# Recognition of RPABC3 by a minibinder

The target is the eukaryotic protein DNA-directed RNA polymerases I, II, and III subunit RPABC3.

Target sequence: MSTDNILFQDIFDIKDLDPQGKRFDRVSRLVARSENYEMDLTLDFNAEIYPLKVGEKFSLVLASSLSLEANANSSGVEKKESWRERAPGERDLSDEYEYVMFGKVYRYEDSNKGASAGQQVSVYVSYGGLLMCLEGDYRHLQNLTVGENIYLLIRK

Starting binder sequence: MEEKEFKDKEEFVEYAYENYGIPPERMLDPDDLGEFDAKSKKITIQLYYDEEKGKYIAKEKKQ

Structure prediction before any mutation:
């Protein structure tokens, strides 16, 4: 499979769930740390349909497109139709994952957490009101652009 | 598959809050309503605006 549409990929270890208390019946907030790149992740997700727990690991992919073949080339038009109205039997990237959300990058800023060497950034994405913050070294997050739509894909 | 249509954004946002727990203050841009789908093999939930119909759509399909 081509990875031209992959914007970010890592494995996260869940450290906490709902650290400030559960506020909604169907949605939980996870806090996780990446295994390889020292990324900190905070992510809202629908825990009713995709339960996760502290101590679990999951693979996280951020992608610009779900297409596996000729439809995989670009942004724009297919973003509004790409995953909701698939032809019966048509396959896409989501078939390899267990939980998928579609949203928009709305904020990208310097975080300078810890005041250490290396540039730290925070990237914020909204998936229809379910929020993500991904924080870490800018070198691993530079393919994410404010205003662009992205897919989040998770599997254990 | 269950589908609900809403012409009024405020009704749609309230429906999403009551049924899926999405806070109204977290919907950042009316024109950029996200879609989400849990491929856990149990359920697909899609919340979006249909420009051709001029309506907000909430779809739920259980497997």
């Amino acid at each position: 499979m081509s990875t031209d549409n992959i914007l970010f990929q890592d494995i996260f270890d869940i450290k906490d769930l709902d650290p400030q208390g559960k506020r909604f019946d169907r949605v939980s907030r996870l806090v996780a740390r990446s295994e390889n790149y020292e990324m900190d992740l905070t992510l809202d997700f629908n825990a009713e349909i995709y339960p996760l727990k502290v101590g679990e690991k999951f693979s996280l992919v951020l992608a610009s497109s779900l297409s596996l073949e000729a439809n995989a080339n670009s942004s724009g038009v297919e973003k509004k139709e790409s995953w909701r109205e698939r032809a019966p039997g048509e396959r896409d990237l989501s078939d390899e994952y267990e939980y998928v959300m579609f949203g928009k990058v709305y904020r990208y800023e310097d975080s300078n957490k810890g005041a250490s060497a290396g540039q730290q950034v925070s990237v914020y994405v909204s998936y229809g009101g379910l929020l993500m913050c991904l924080e870490g070294d800018y070198r691993h997050l530079q393919n994410l652009t404010v205003g662009e739509n992205i897919y989040l894909l998770i599997r254990k | 598959m269950e589908e609900k249509e809403f012409k009024d954004k405020e009704e749609f946002v309230e429906y999403a809050y009551e049924n899926y727990g999405i806070p109204p203050e977290r919907m950042l841009d009316p024109d950029d309503l996200g879609e989400f789908d849990a491929k856990s093999k149990k359920i697909t939930i899609q919340l979006y605006y249909d420009e051709e119909k001029g309506k907000y759509i909430a779809k739920e399909k259980k497997q």

Every structure and binding outcome here is a computed prediction, and nothing has been measured.

## The binder's loops, strands and second helix

The first variant makes three mutations in the binder: L to R at position 28 in the second helix, D to S at position 32 in a loop, and F to Y at position 36 in the second strand. The starting design has no reliable placement on the target, so the old residues have no assignable partners. The combination is predicted to be neutral, its placement is still uncertain, and the start remains the working design.

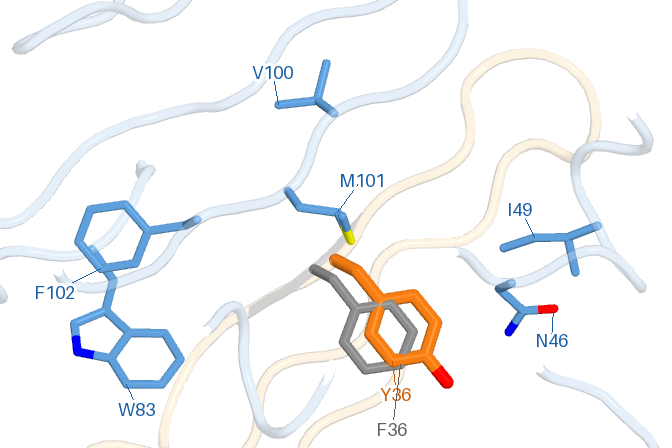
F to Y at position 36, with the old side chain gray, the new one orange and target residues, including N46, W83 and F102, blue. Only one of the repeated predictions is pictured each time, with dashes for its possible hydrogen bonds; the text counts only contacts that most of the models share.

The next variant combines E to L at position 35, F to E at position 36 and Q to E at position 46. These lie in a loop, the second strand and the third strand, all without defined contacts. It ranks lower, and no dependable pose shows which mutation is responsible.

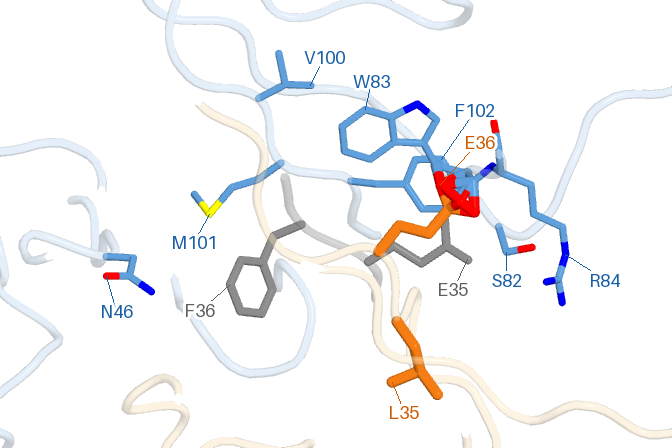
F to E at position 36 and E to L at position 35, with target N46, W83 and F102.

E to W at position 51 replaces a loop residue that has no established partner. The ranking is essentially unchanged. The tryptophan finds no consistent contact with the target, which may be why its large ring adds nothing.

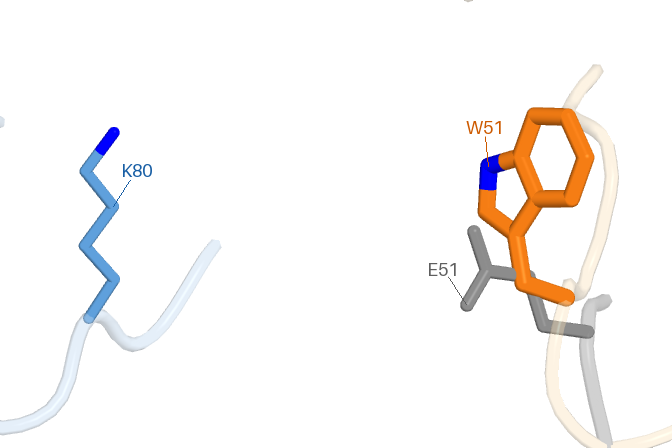
E to W at position 51, with target K80.

L to D at position 28, F to I at position 36 and K to E at position 39 alter the second helix and second strand, where contacts are likewise undefined. This variant is a poorer predicted binder. Its placement is too uncertain to suggest a cause.

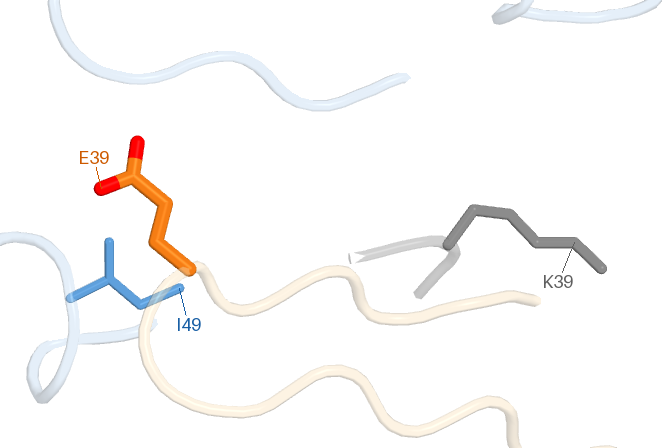
K to E at position 39, with target I49 and the old binder overlaid on the new pose.

I to V at position 45 removes one carbon from a third-strand residue with no assigned partner. The mutation is predicted to be neutral, and the binding mode stays unresolved.

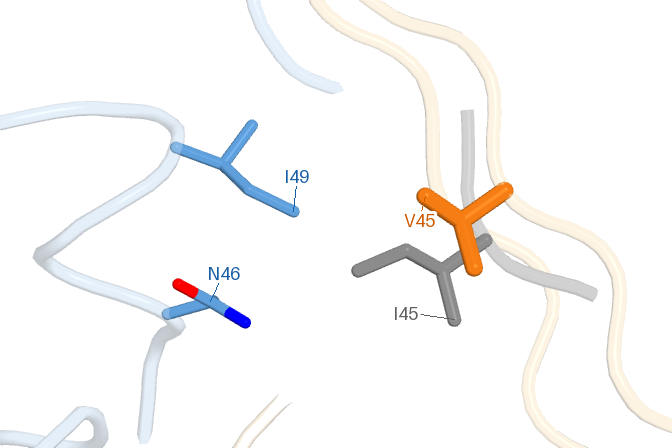
I to V at position 45, with target N46 and I49.

L to V at position 28 shortens a helical side chain whose contacts are also unknown. The variant ranks about level with the start, which is still the working design, and again no trustworthy pose emerges.

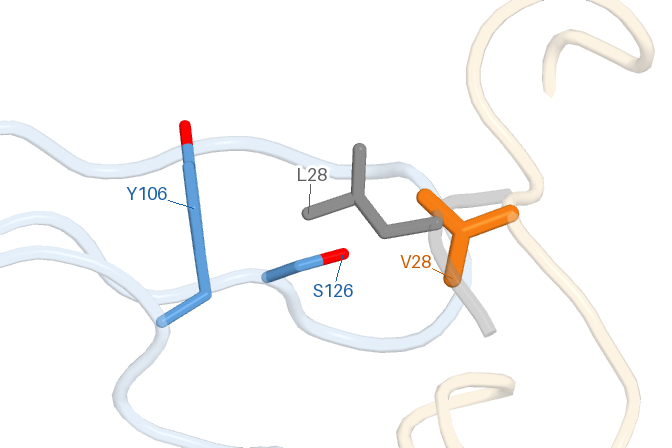
L to V at position 28, with target Y106 and S126.

## The target surface around W83 and Y106

D to L at position 37 exchanges a second-strand carboxylate, with no defined contacts, for a branched hydrocarbon. The mutation is predicted to strengthen binding and enters the working design. The binder now has a credible pose, with its L37 resting against target W83 and F102. Leucine probably suits these aromatic rings because it can cover them without the cost of stripping water from a charge.

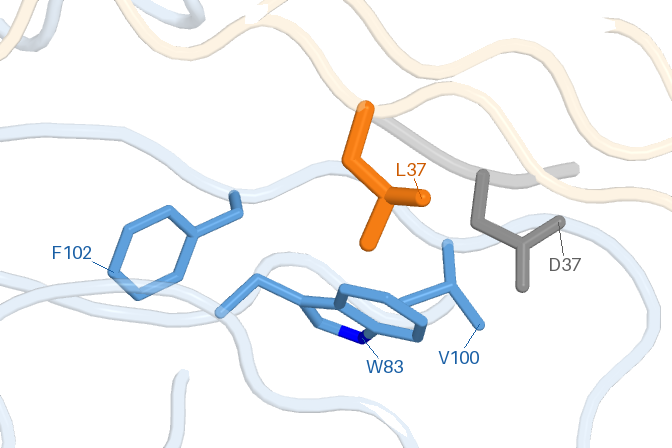
D to L at position 37, with target W83, V100 and F102 and the old binder overlaid on the new pose.

D to L at position 32 makes the same exchange in a loop, where the aspartate has no lasting contact with the target. This variant ranks higher and becomes the working design. Binder L32 lies against target Y106, S126 and L131, and its backbone hydrogen bonds to S126. The likely gain is a second nonpolar anchor.

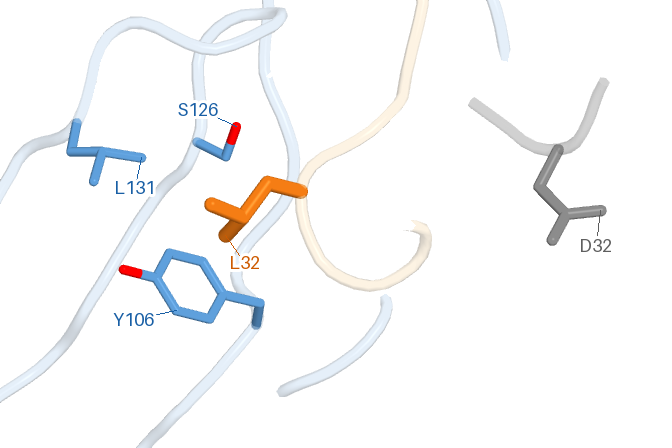
D to L at position 32, with target Y106, S126 and L131 and the old binder overlaid on the new pose.

L to M at position 37 puts a longer, more flexible chain where leucine touches target W83 and F102. The predicted effect is neutral, so leucine stays. Methionine keeps both partners, reaches target V100 and M101, and forms a hydrogen bond between its backbone and that of F102. Covering the aromatic pair may be what matters most, or the cost of ordering methionine may offset its extra contacts.

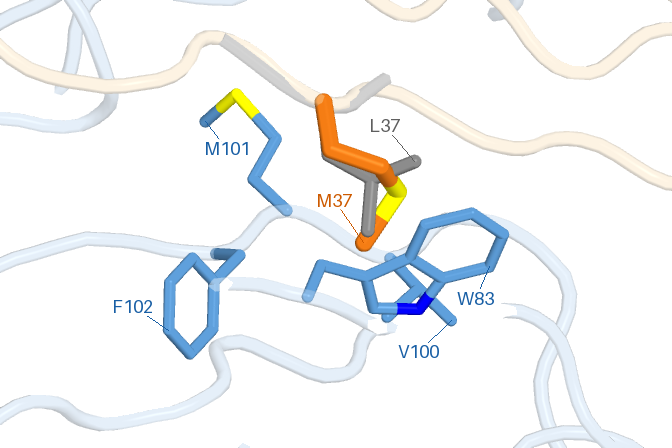
L to M at position 37, with target W83, V100, M101 and F102.

L to Y at position 32 introduces an aromatic ring where leucine meets target Y106, S126 and L131. It is computed to be unfavorable. Tyrosine leaves those partners for target G129. Binder L33 gains contact with target G103 and K104, while binder K41 loses hydrogen bonds to the backbones of target D95 and Y97. The ring apparently fits the leucine site poorly and shifts the interface.

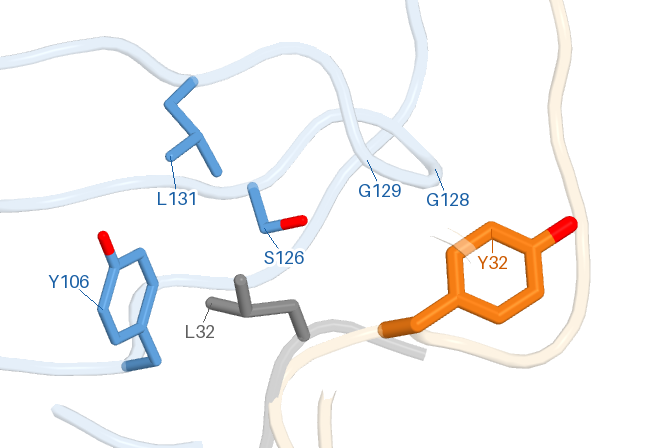
L to Y at position 32, with target Y106, S126, G129 and L131.

## Binder positions 36, 19 and 32

F to R at position 36 places a positive charge where the phenyl ring lies against target G128 and L130. The variant ranks far lower. Arginine retains these neighbors and adds target Y127, and binder L37 gains a main-chain hydrogen bond with target F102. However, binder K41 loses its bonds to the target backbone at D95 and Y97, and binder K61 loses its salt bridge to target E85. A charge is plausibly costly against this largely nonpolar patch, with effects that spread to other contacts.

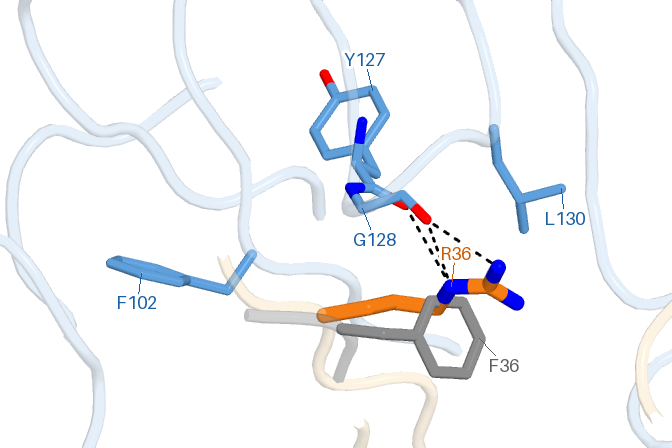
F to R at position 36, with target F102, Y127, G128 and L130.

N to I at position 19 changes a first-helix residue that only grazes target R26. The mutation is predicted to be deleterious. The isoleucine backbone makes a hydrogen bond to that arginine, so the contacts do not explain the decline.

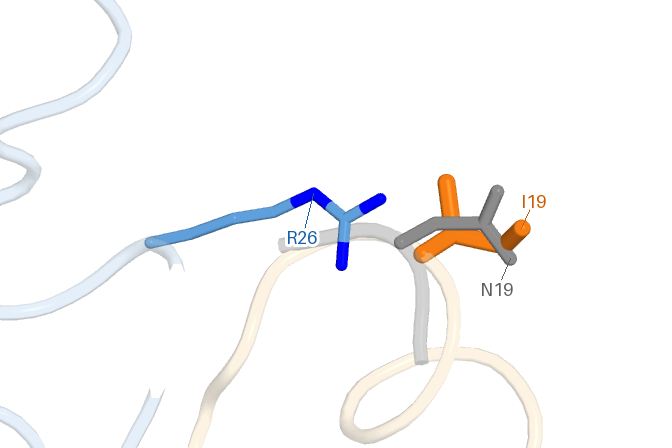
N to I at position 19, with target R26.

F to Y at position 36 adds a hydroxyl to the ring that touches target G128 and L130. The result is a far better predicted binder, which becomes the working design. Tyrosine preserves the packing and adds a hydrogen bond to target N46, probably gaining a polar partner at little cost in fit. The same mutation brings no evident benefit in the first variant, where it accompanies two others and the leucines at 32 and 37 are absent. Its value may depend on a binder that is already seated.

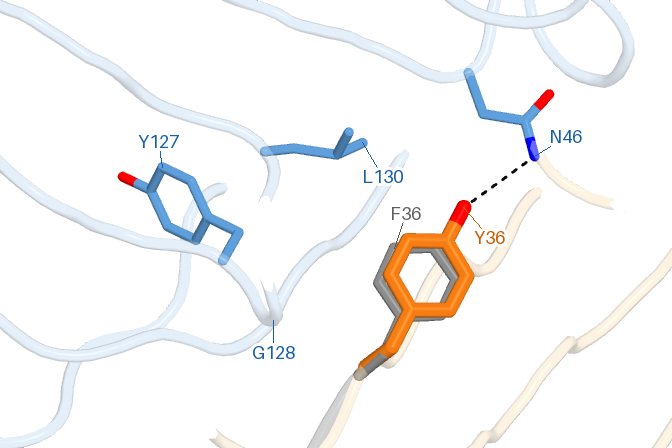
F to Y at position 36, with target N46, G128 and L130.

L to H at position 32 puts a polar ring in place of the leucine that contacts target Y106, S126 and L131. This is predicted to weaken binding. Histidine keeps the contacts with Y106 and S126, including the backbone hydrogen bond, and adds another hydrogen bond to S126, but it no longer touches L131. The new bond seemingly fails to repay the lost nonpolar packing.

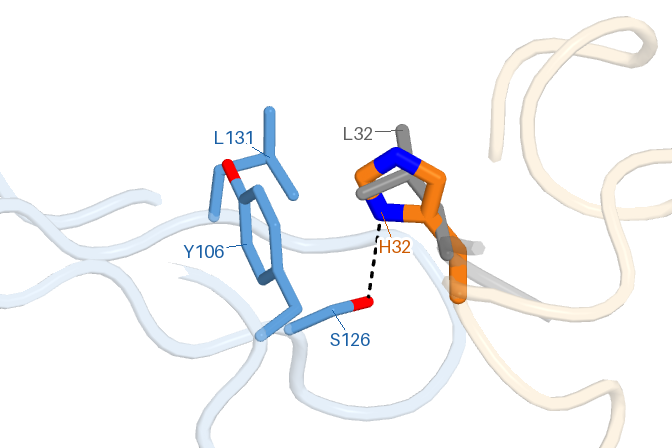
L to H at position 32, with target Y106, S126 and L131.

## The target loop around F24 and other contact sites

N to W at position 19 enlarges a residue whose backbone, in the current working design, hydrogen bonds to target R26. The variant ranks lower. Tryptophan keeps that bond without gaining a partner, and binder K41 loses contact with target E98. As with isoleucine, a hydrophobic side chain may have nothing to cover here, though the cause is unclear.

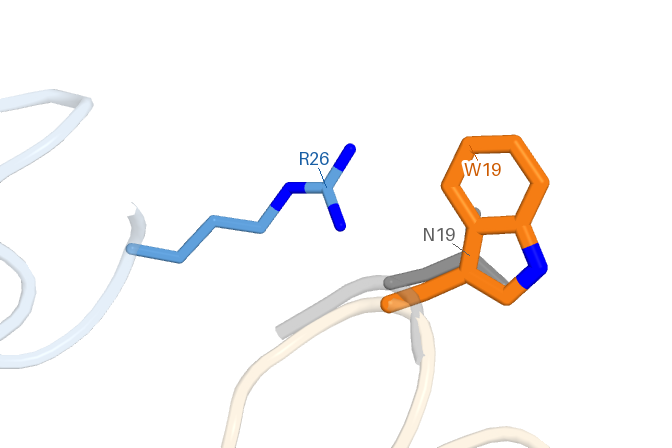
N to W at position 19, with target R26.

P to F at position 23 replaces a loop proline that rests on target F24. The mutation is computed to be strongly unfavorable. Phenylalanine contacts target R23 instead. The binder's own R26 loses its salt bridge to target D44 and its hydrogen bond to the backbone of target G129, and binder L32 parts from target L131. Proline's compact, rigid ring likely holds the loop in a shape that positions these downstream residues.

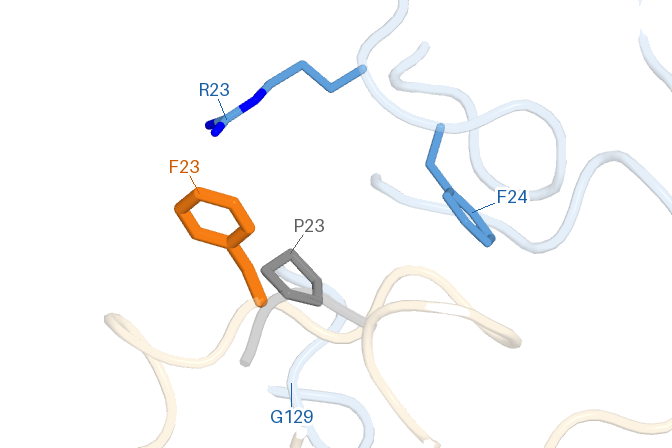
P to F at position 23, with target R23, F24 and G129.

Another variant combines Y to L at position 17, D to E at position 31 and Q to H at position 46. Beforehand, the helical tyrosine touches target F24, the loop aspartate just brushes target Y106, and the strand glutamine lies against target W83. The set is predicted to be beneficial and is carried forward. Binder L17 and H46 keep the same partners, while E31 settles against target Y106 and forms a salt bridge with target R107. Binder I22 and E35 also gain contacts, with target L130 and F102 respectively. Glutamate's longer reach is one plausible contribution, but no variant separates the three mutations.

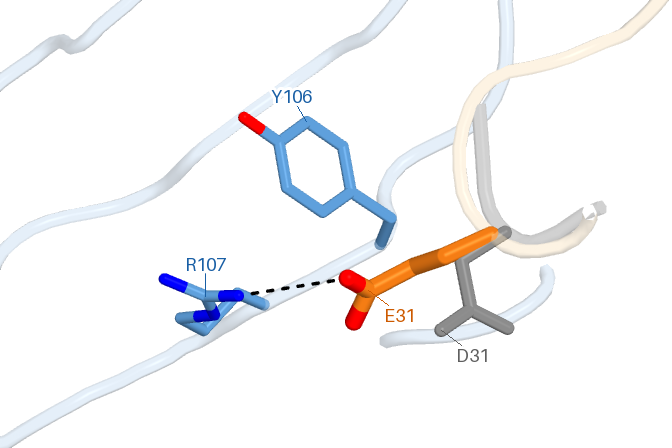
D to E at position 31, with target Y106 and R107.

## The interface as a whole

This working design is the best overall and ranks far higher than the start, with a confidently predicted interface. Its new residues are L17, E31, L32, Y36, L37 and H46.

Final binder sequence: MEEKEFKDKEEFVEYALENYGIPPERMLDPELLGEYLAKSKKITIHLYYDEEKGKYIAKEKKQ

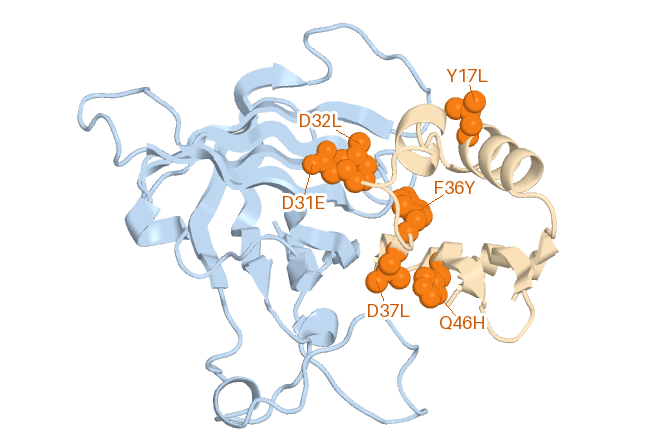
The whole final complex, with the target pale blue, the binder pale orange and the side chains that differ from the start as orange spheres.

The predictions favor a binder with three anchors. Position 37 calls for a nonpolar chain, leucine or methionine, against target W83 and F102. Position 32 does best with leucine against target Y106, S126 and L131. Position 36 favors tyrosine, which both covers target G128 and L130 and hydrogen bonds to target N46.

Around these anchors, the predictions favor keeping proline at position 23, which shares target F24 with binder L17. Binder S40, I43 and I45 gather on target I49, and modelled salt bridges join binder E25, R26, E31 and K61 to target R23, D44, R107 and E85, respectively. The individual worth of these contacts is untested in the seated binder.

The predictions disfavor charge at the anchors, notably arginine at 36 and aspartate at 32 or 37. They also argue against tyrosine or histidine at 32, isoleucine or tryptophan at 19, and phenylalanine at 23. Extra contacts alone do not ensure a higher rank: the favored side chains match the local chemistry while leaving the rest of the interface intact.